Researcher: A lone tryptophan on a strand marks a mostly helical site on this bacterial thioesterase. What does that surface want from a 66-residue minibinder?

Target sequence: MSETPTFAMWHKLAGKPGGKQLFSAAMCLRVPYFRTVLPSVRELRPGHCEVTAPKWWGVYNHIRTFHAIAACNLAEIAMGMLAEATVPTTHRWLPKGMTVRYVAKAETGLRAVAALPELPEFGEDGFDLDVPVTISDTNGRPVVTGTITIWVTPKKR

Starting binder: DPPPPTLRDLLDALFLLGRAAFHRANYPEPDPDIDRAGERGYRILARVYGEPAVDFIAAFIPIPYQ

Structure prediction before any mutation:
Amino acid sequence: MSETPTFAMWHKLAGKPGGKQLFSAAMCLRVPYFRTVLPSVRELRPGHCEVTAPKWWGVYNHIRTFHAIAACNLAEIAMGMLAEATVPTTHRWLPKGMTVRYVAKAETGLRAVAALPELPEFGEDGFDLDVPVTISDTNGRPVVTGTITIWVTPKKR
Amino acid sequence: DPPPPTLRDLLDALFLLGRAAFHRANYPEPDPDIDRAGERGYRILARVYGEPAVDFIAAFIPIPYQ
């Protein structure tokens, strides 16, 4: 099983003091757009990622709730981390599409969970992988639900 | 013996290390001030996480221009 560098770094850091925060900051250095929501990766394993973002002025919309597009950025982060923990280095992935529904006002910080119902097989053919994502507020209420589709293909030798 | 680094100290050290790693990966000429700051960041992080983990972080952060 070939791990991505991202998932390998999670293994080296997550169990140590401040390690999840350091991992999250390192991801923001590698992917600068992620820092716009101040993400904290809380759980990461094959088929699963949990990430949180605080409610702060940089994510506000005009009525001072969590901006819908910032919530979508958080969903993208959760999917991308899941993909880095799930797709082996024999394959690559690219985002293909995102479908979301805004089901409540986002009045608090947010928690995004990306979770596959089962792990896919990685063969010689490319395939679409649908990644369900649910974003909840601090009371556990869903505020965004959706699916991000990624296109998974084998790498050439 | 110095006090343990705070989380703020660790995040600042990560920035210094990342800048040095990025500069080495993307620019042909070394910058001694960036390298020196990166070495300070390295030492702070290594105290908490160990050198192998910090070497991995330093290799992970830069984006290749290729």
């Amino acid at each position: 099983m070939s791990e991505t560098p991202t998932f390998a770094m999670w293994h080296k850091l997550a169990g140590k003091p401040g390690g999840k925060q350091l991992f999250s900051a390192a991801m923001c250095l590698r992917v600068p757009y992620f820092r716009t929501v101040l993400p904290s990766v809380r759980e990461l394993r094959p088929g699963h990622c949990e990430v949180t973002a605080p409610k702060w002025w940089g994510v506000y919309n005009h009525i001072r709730t969590f901006h819908a597009i910032a919530a979508c950025n958080l969903a993208e982060i959760a999917m991308g981390m899941l993909a880095e923990a799930t797709v082996p280095t024999t394959h690559r992935w690219l985002p293909k599409g995102m479908t979301v529904r805004y089901v409540a006002k986002a009045e608090t910080g947010l928690r995004a969970v990306a979770a596959l119902p089962e792990l896919p097989e990685f063969g010689e053919d490319g395939f679409d992988l649908d990644v369900p994502v649910t974003i909840s507020d601090t009371n556990g209420r869903p505020v965004v639900t959706g699916t991000i589709t990624i296109w998974v293909t084998p790498k050439k030798r | 013996d110095p006090p343990p680094p705070t989380l703020r100290d660790l995040l600042d050290a990560l920035f210094l290390l990342g800048r040095a790693a990025f500069h080495r990966a993307n620019y042909p000429e070394p910058d001694p001030d960036i390298d020196r700051a990166g070495e300070r960041g390295y030492r702070i992080l290594a105290r908490v996480y160990g050198e192998p983990a910090v070497d991995f972080i330093a290799a992970f952060i830069p984006i290749p221009y290729q």

Modeller: Every structure and binding effect I describe is predicted, and none is measured. Each trial makes a substitution in the working design, the best so far, and is compared with it.

Researcher: What does Phe56→Leu do in the binder's third helix?

Modeller: The starting binder has no reliable placement, so the phenylalanine's contacts are unknown. The variant is predicted to bind far more tightly and becomes the working design. Leu56 rests against target Ala8 and Lys12, where a smaller hydrophobic side chain probably fits better.

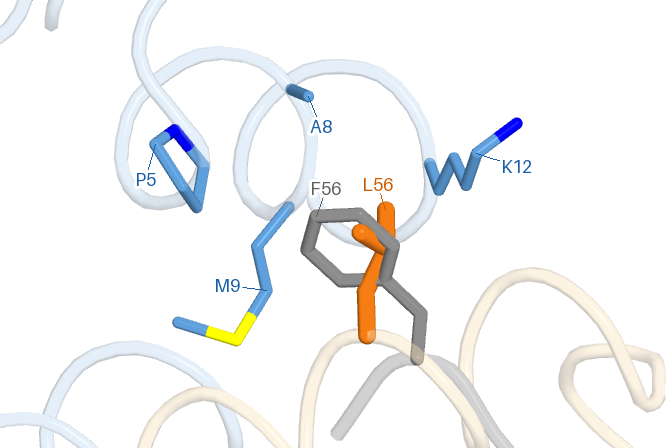
Binder Phe56→Leu, with the old side chain gray, the new one orange, and target Pro5, Ala8, Met9 and Lys12 blue. Here and below, any dashes link polar atoms that lie close in one sampled model; the text counts only contacts that most of the models share.

Researcher: And Tyr49→Phe, in the second helix?

Modeller: Tyr49 lies against target Leu13, Lys16, Gly19 and Leu22. Its backbone hydrogen-bonds to Lys16, and its side chain to the backbone of target Pro17. The substitution is predicted to destabilize the complex. Phenylalanine keeps the packing but loses those bonds, and binder Leu11 leaves Leu22. The hydroxyl probably helps anchor the helix.

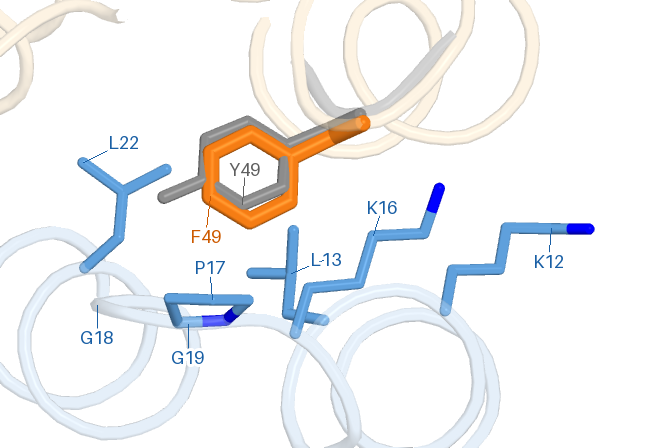
Binder Tyr49→Phe near target Leu13, Lys16, Pro17 and Leu22.

Researcher: What about Ile63→Ser, in the binder's tail loop?

Modeller: Ile63 only grazes target Arg30. With serine, the design is expected to be a much stronger binder, and the substitution is carried forward. Ser63 hydrogen-bonds to Arg30, while binder Phe60 gains contact with target Ala26. A small polar side chain seems a better partner for the charged arginine.

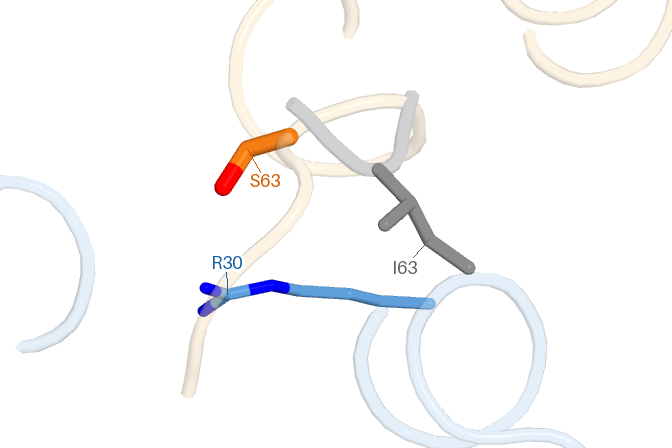
Binder Ile63→Ser beside target Arg30.

Researcher: How does Phe60→Ile fare in the third helix?

Modeller: The ring touches target Thr6, Met9, Ala26, Met27 and Arg30. Predicted binding is about unchanged, and Phe60 stays. Isoleucine meets target Pro5 and Met9 and hydrogen-bonds through its backbone to Arg30, while binder Leu56 reaches Met9. These contacts may offset the lost ring.

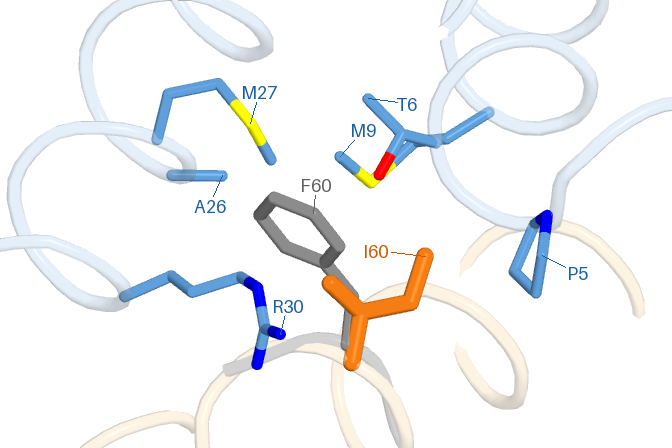
Binder Phe60→Ile among target Pro5, Thr6, Met9, Ala26, Met27 and Arg30.

Researcher: What happens with Tyr49→Ile?

Modeller: Tyrosine spans the target's Lys16 loop and the flanking Leu13 and Leu22. This variant is far less likely to bind, by the model. Isoleucine holds Leu13 and Lys16 but loses target Gly19, Leu22 and the Pro17 bond, although binder Tyr65 gains target Arg30 and Val31. It is probably too short to fill the space.

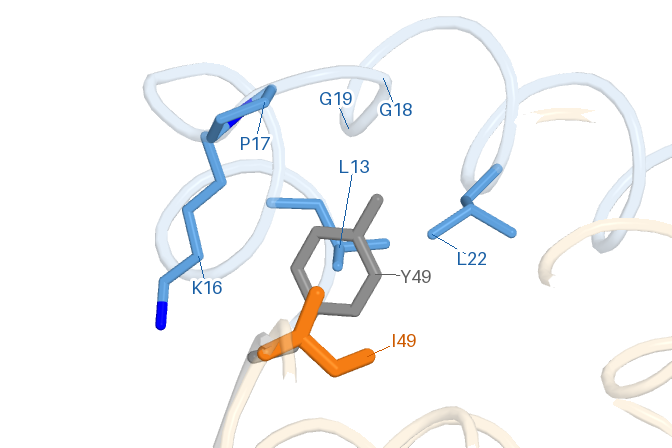
Binder Tyr49→Ile near target Leu13, Lys16, Pro17 and Leu22.

Researcher: And Leu45→Gln, in the second helix?

Modeller: Leu45 sits against target Leu22. The variant is predicted to bind more weakly. Glutamine hardly reaches Leu22, and its polar amide is presumably a poor match for that nonpolar surface.

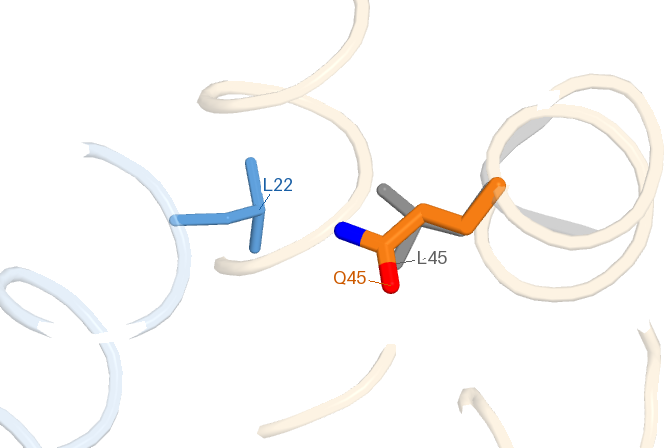
Binder Leu45→Gln beside target Leu22.

Researcher: What does Leu10→Val do in the first helix?

Modeller: Leu10 just brushes target Pro17 and Leu22. Valine is expected to make a weaker binder. Yet it packs against Leu22, and binder Pro52, Ile57 and Ser63 gain contacts with target Lys12, Leu22 and Arg30, respectively. The contacts do not explain this result.

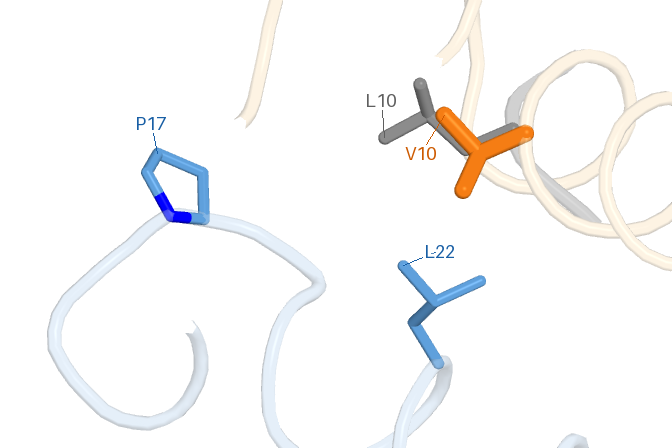
Binder Leu10→Val near target Pro17 and Leu22.

Researcher: How about Ile57→Asn, in the third helix?

Modeller: Ile57 nestles against target Met9 and Leu13. Asparagine is predicted to destabilize the complex greatly. No reliable binding arrangement emerges, perhaps because burying an amide between hydrophobic side chains is costly.

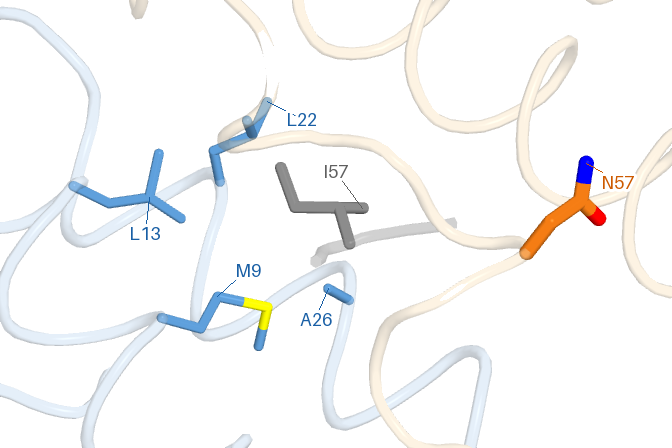
Binder Ile57→Asn, overlaid on the earlier design's pose, near target Met9, Leu13, Leu22 and Ala26.

Researcher: And Tyr49→Glu?

Modeller: The tyrosine contacts target Leu13 and Leu22 and bonds to the loop between them. By the model, binding becomes much less likely. The variant has no dependable placement, plausibly because a charged carboxylate cannot replace the ring's packing or donate a hydrogen bond.

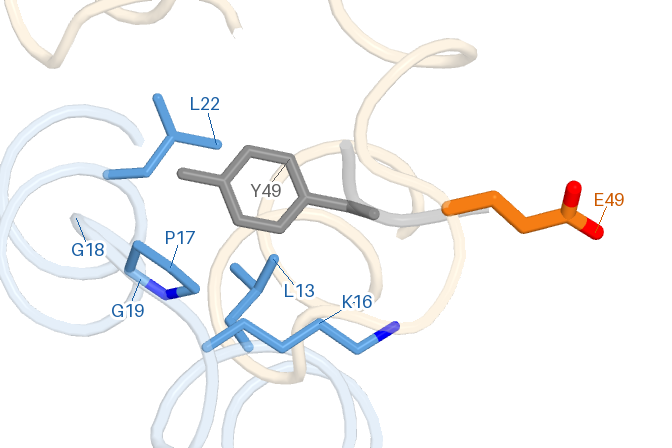
Binder Tyr49→Glu, overlaid on the earlier design's pose, near target Leu13, Lys16, Pro17 and Leu22.

Researcher: What comes of Leu45→Tyr?

Modeller: This replaces the leucine touching target Leu22, and the variant is predicted to bind far more weakly. Its position on the target is uncertain. The bulky ring may not fit where leucine does.

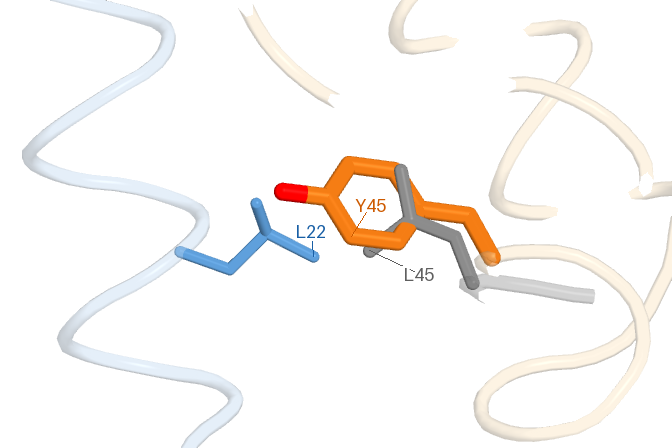
Binder Leu45→Tyr beside target Leu22.

Researcher: How does Tyr49→Trp compare?

Modeller: Tyrosine lies along target Lys16 and Gly19 while bonding to Pro17. With tryptophan, a much weaker binder is expected. The model settles on no trustworthy arrangement, so I can only infer that the larger ring is the wrong shape for this loop.

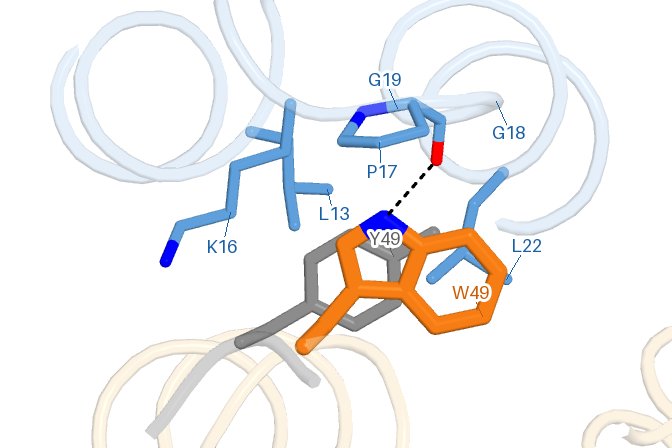
Binder Tyr49→Trp near target Lys16, Pro17, Gly19 and Leu22.

Researcher: And Ile61→Gln, in the third helix?

Modeller: Ile61 leans on target Leu29. The substitution is predicted to destabilize the complex severely. Glutamine still touches Leu29, and binder Pro52 and Leu56 gain target Lys12 and Met9, but binder Phe60 loses target Met27. These shifts hardly explain so large an effect; polarity beside Leu29 may be the cost.

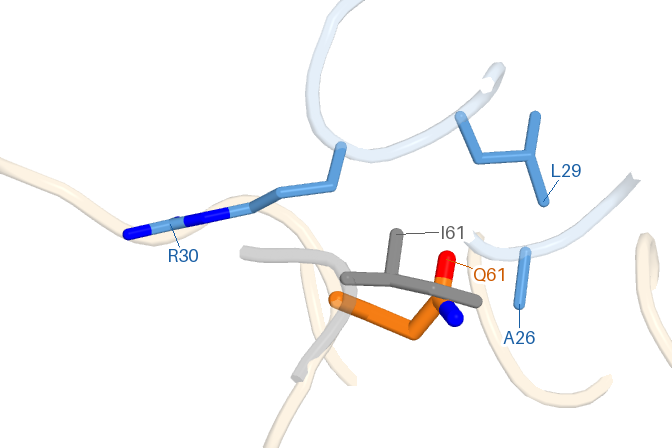
Binder Ile61→Gln near target Ala26, Leu29 and Arg30.

Researcher: What about Leu14→Trp, in the first helix?

Modeller: Leu14 fits among target Leu22, Ala25, Ala26 and Leu29. The model makes this variant far less likely to bind and cannot place it with confidence. Tryptophan probably overfills the space against the target helix.

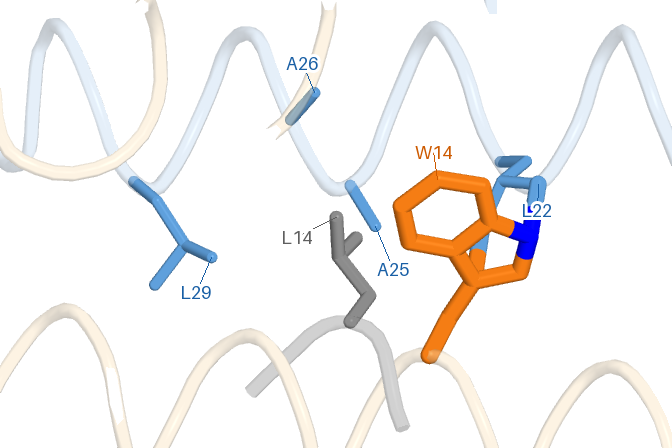
Binder Leu14→Trp among target Leu22, Ala25, Ala26 and Leu29.

Researcher: What does Ile61→Asp do?

Modeller: It replaces the isoleucine resting on target Leu29, and binding is predicted to be much weaker. Aspartate makes no lasting target contact. Binder Phe60 loses target Thr6, Met9 and Ala26, although binder Pro52 and Leu56 gain contacts. As with glutamine, the likely problem is a polar group at a hydrophobic position.

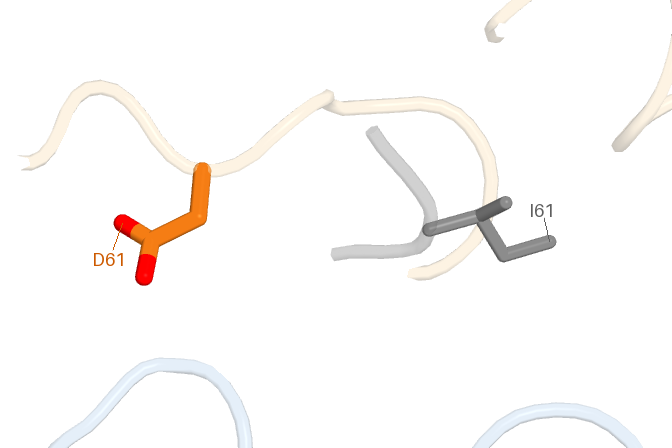
Binder Ile61→Asp, with the old binder overlaid on the new pose and no target residue close enough to draw.

Researcher: And Leu45→Phe?

Modeller: The leucine's partner is target Leu22. Phenylalanine is expected to give a far weaker binder, and no reliable pose appears. Since tyrosine behaves similarly, ring bulk is a likelier cause than its hydroxyl.

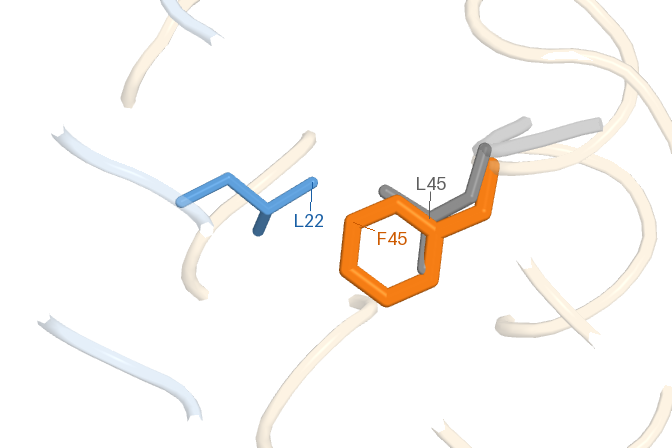
Binder Leu45→Phe beside target Leu22.

Researcher: What happens with Pro52→Glu, in the third helix?

Modeller: Pro52 makes only glancing contact with target Lys12. Glutamate is predicted to stabilize the complex and joins the working design. It packs against Lys12 and forms a salt bridge with it, while binder Leu56 and Tyr65 gain target Met9 and Val31. Pairing opposite charges probably accounts for the benefit.

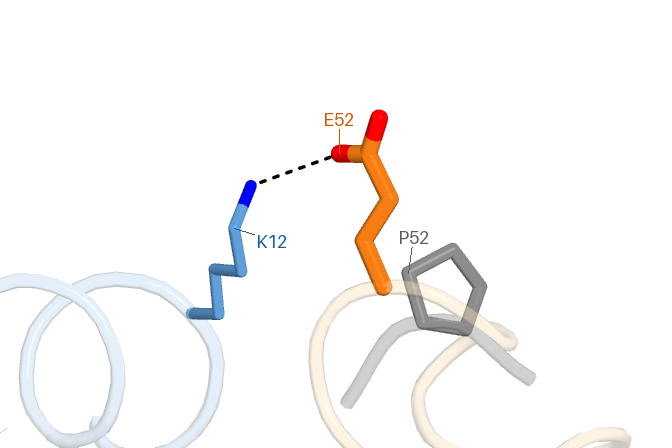
Binder Pro52→Glu beside target Lys12.

Researcher: Which design ranks best overall?

Modeller: The one combining Phe56→Leu, Ile63→Ser and Pro52→Glu. It has a confidently modelled interface and is predicted to bind far more tightly than the start.

Its sequence: DPPPPTLRDLLDALFLLGRAAFHRANYPEPDPDIDRAGERGYRILARVYGEEAVDLIAAFIPSPYQ

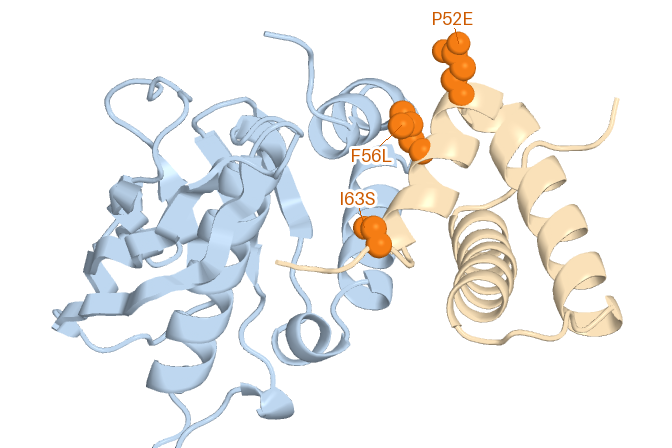
The final complex, with the target pale blue, the binder pale orange, and binder Glu52, Leu56 and Ser63 as orange spheres.

Researcher: So what does this target want from a binder?

Modeller: The predictions favor closely fitting hydrophobic side chains. Binder Leu14, Leu45 and Ile61 cover the target helix from Leu22 to Leu29, while binder Leu56 and Ile57 cover the area around target Met9. Binder Phe60 bridges these regions, though isoleucine serves about equally. Binder Tyr65 and Gln66 meet the target's Trp93, but no trial tests them.

For polar contacts, the predictions favor tyrosine at binder position 49 against the target's Pro17 loop, glutamate at 52 opposite target Lys12, and serine at 63 beside target Arg30. They argue against bulky rings at binder positions 14, 45 and 56, polar side chains at 45, 57 and 61, valine at 10, and every tested replacement for Tyr49.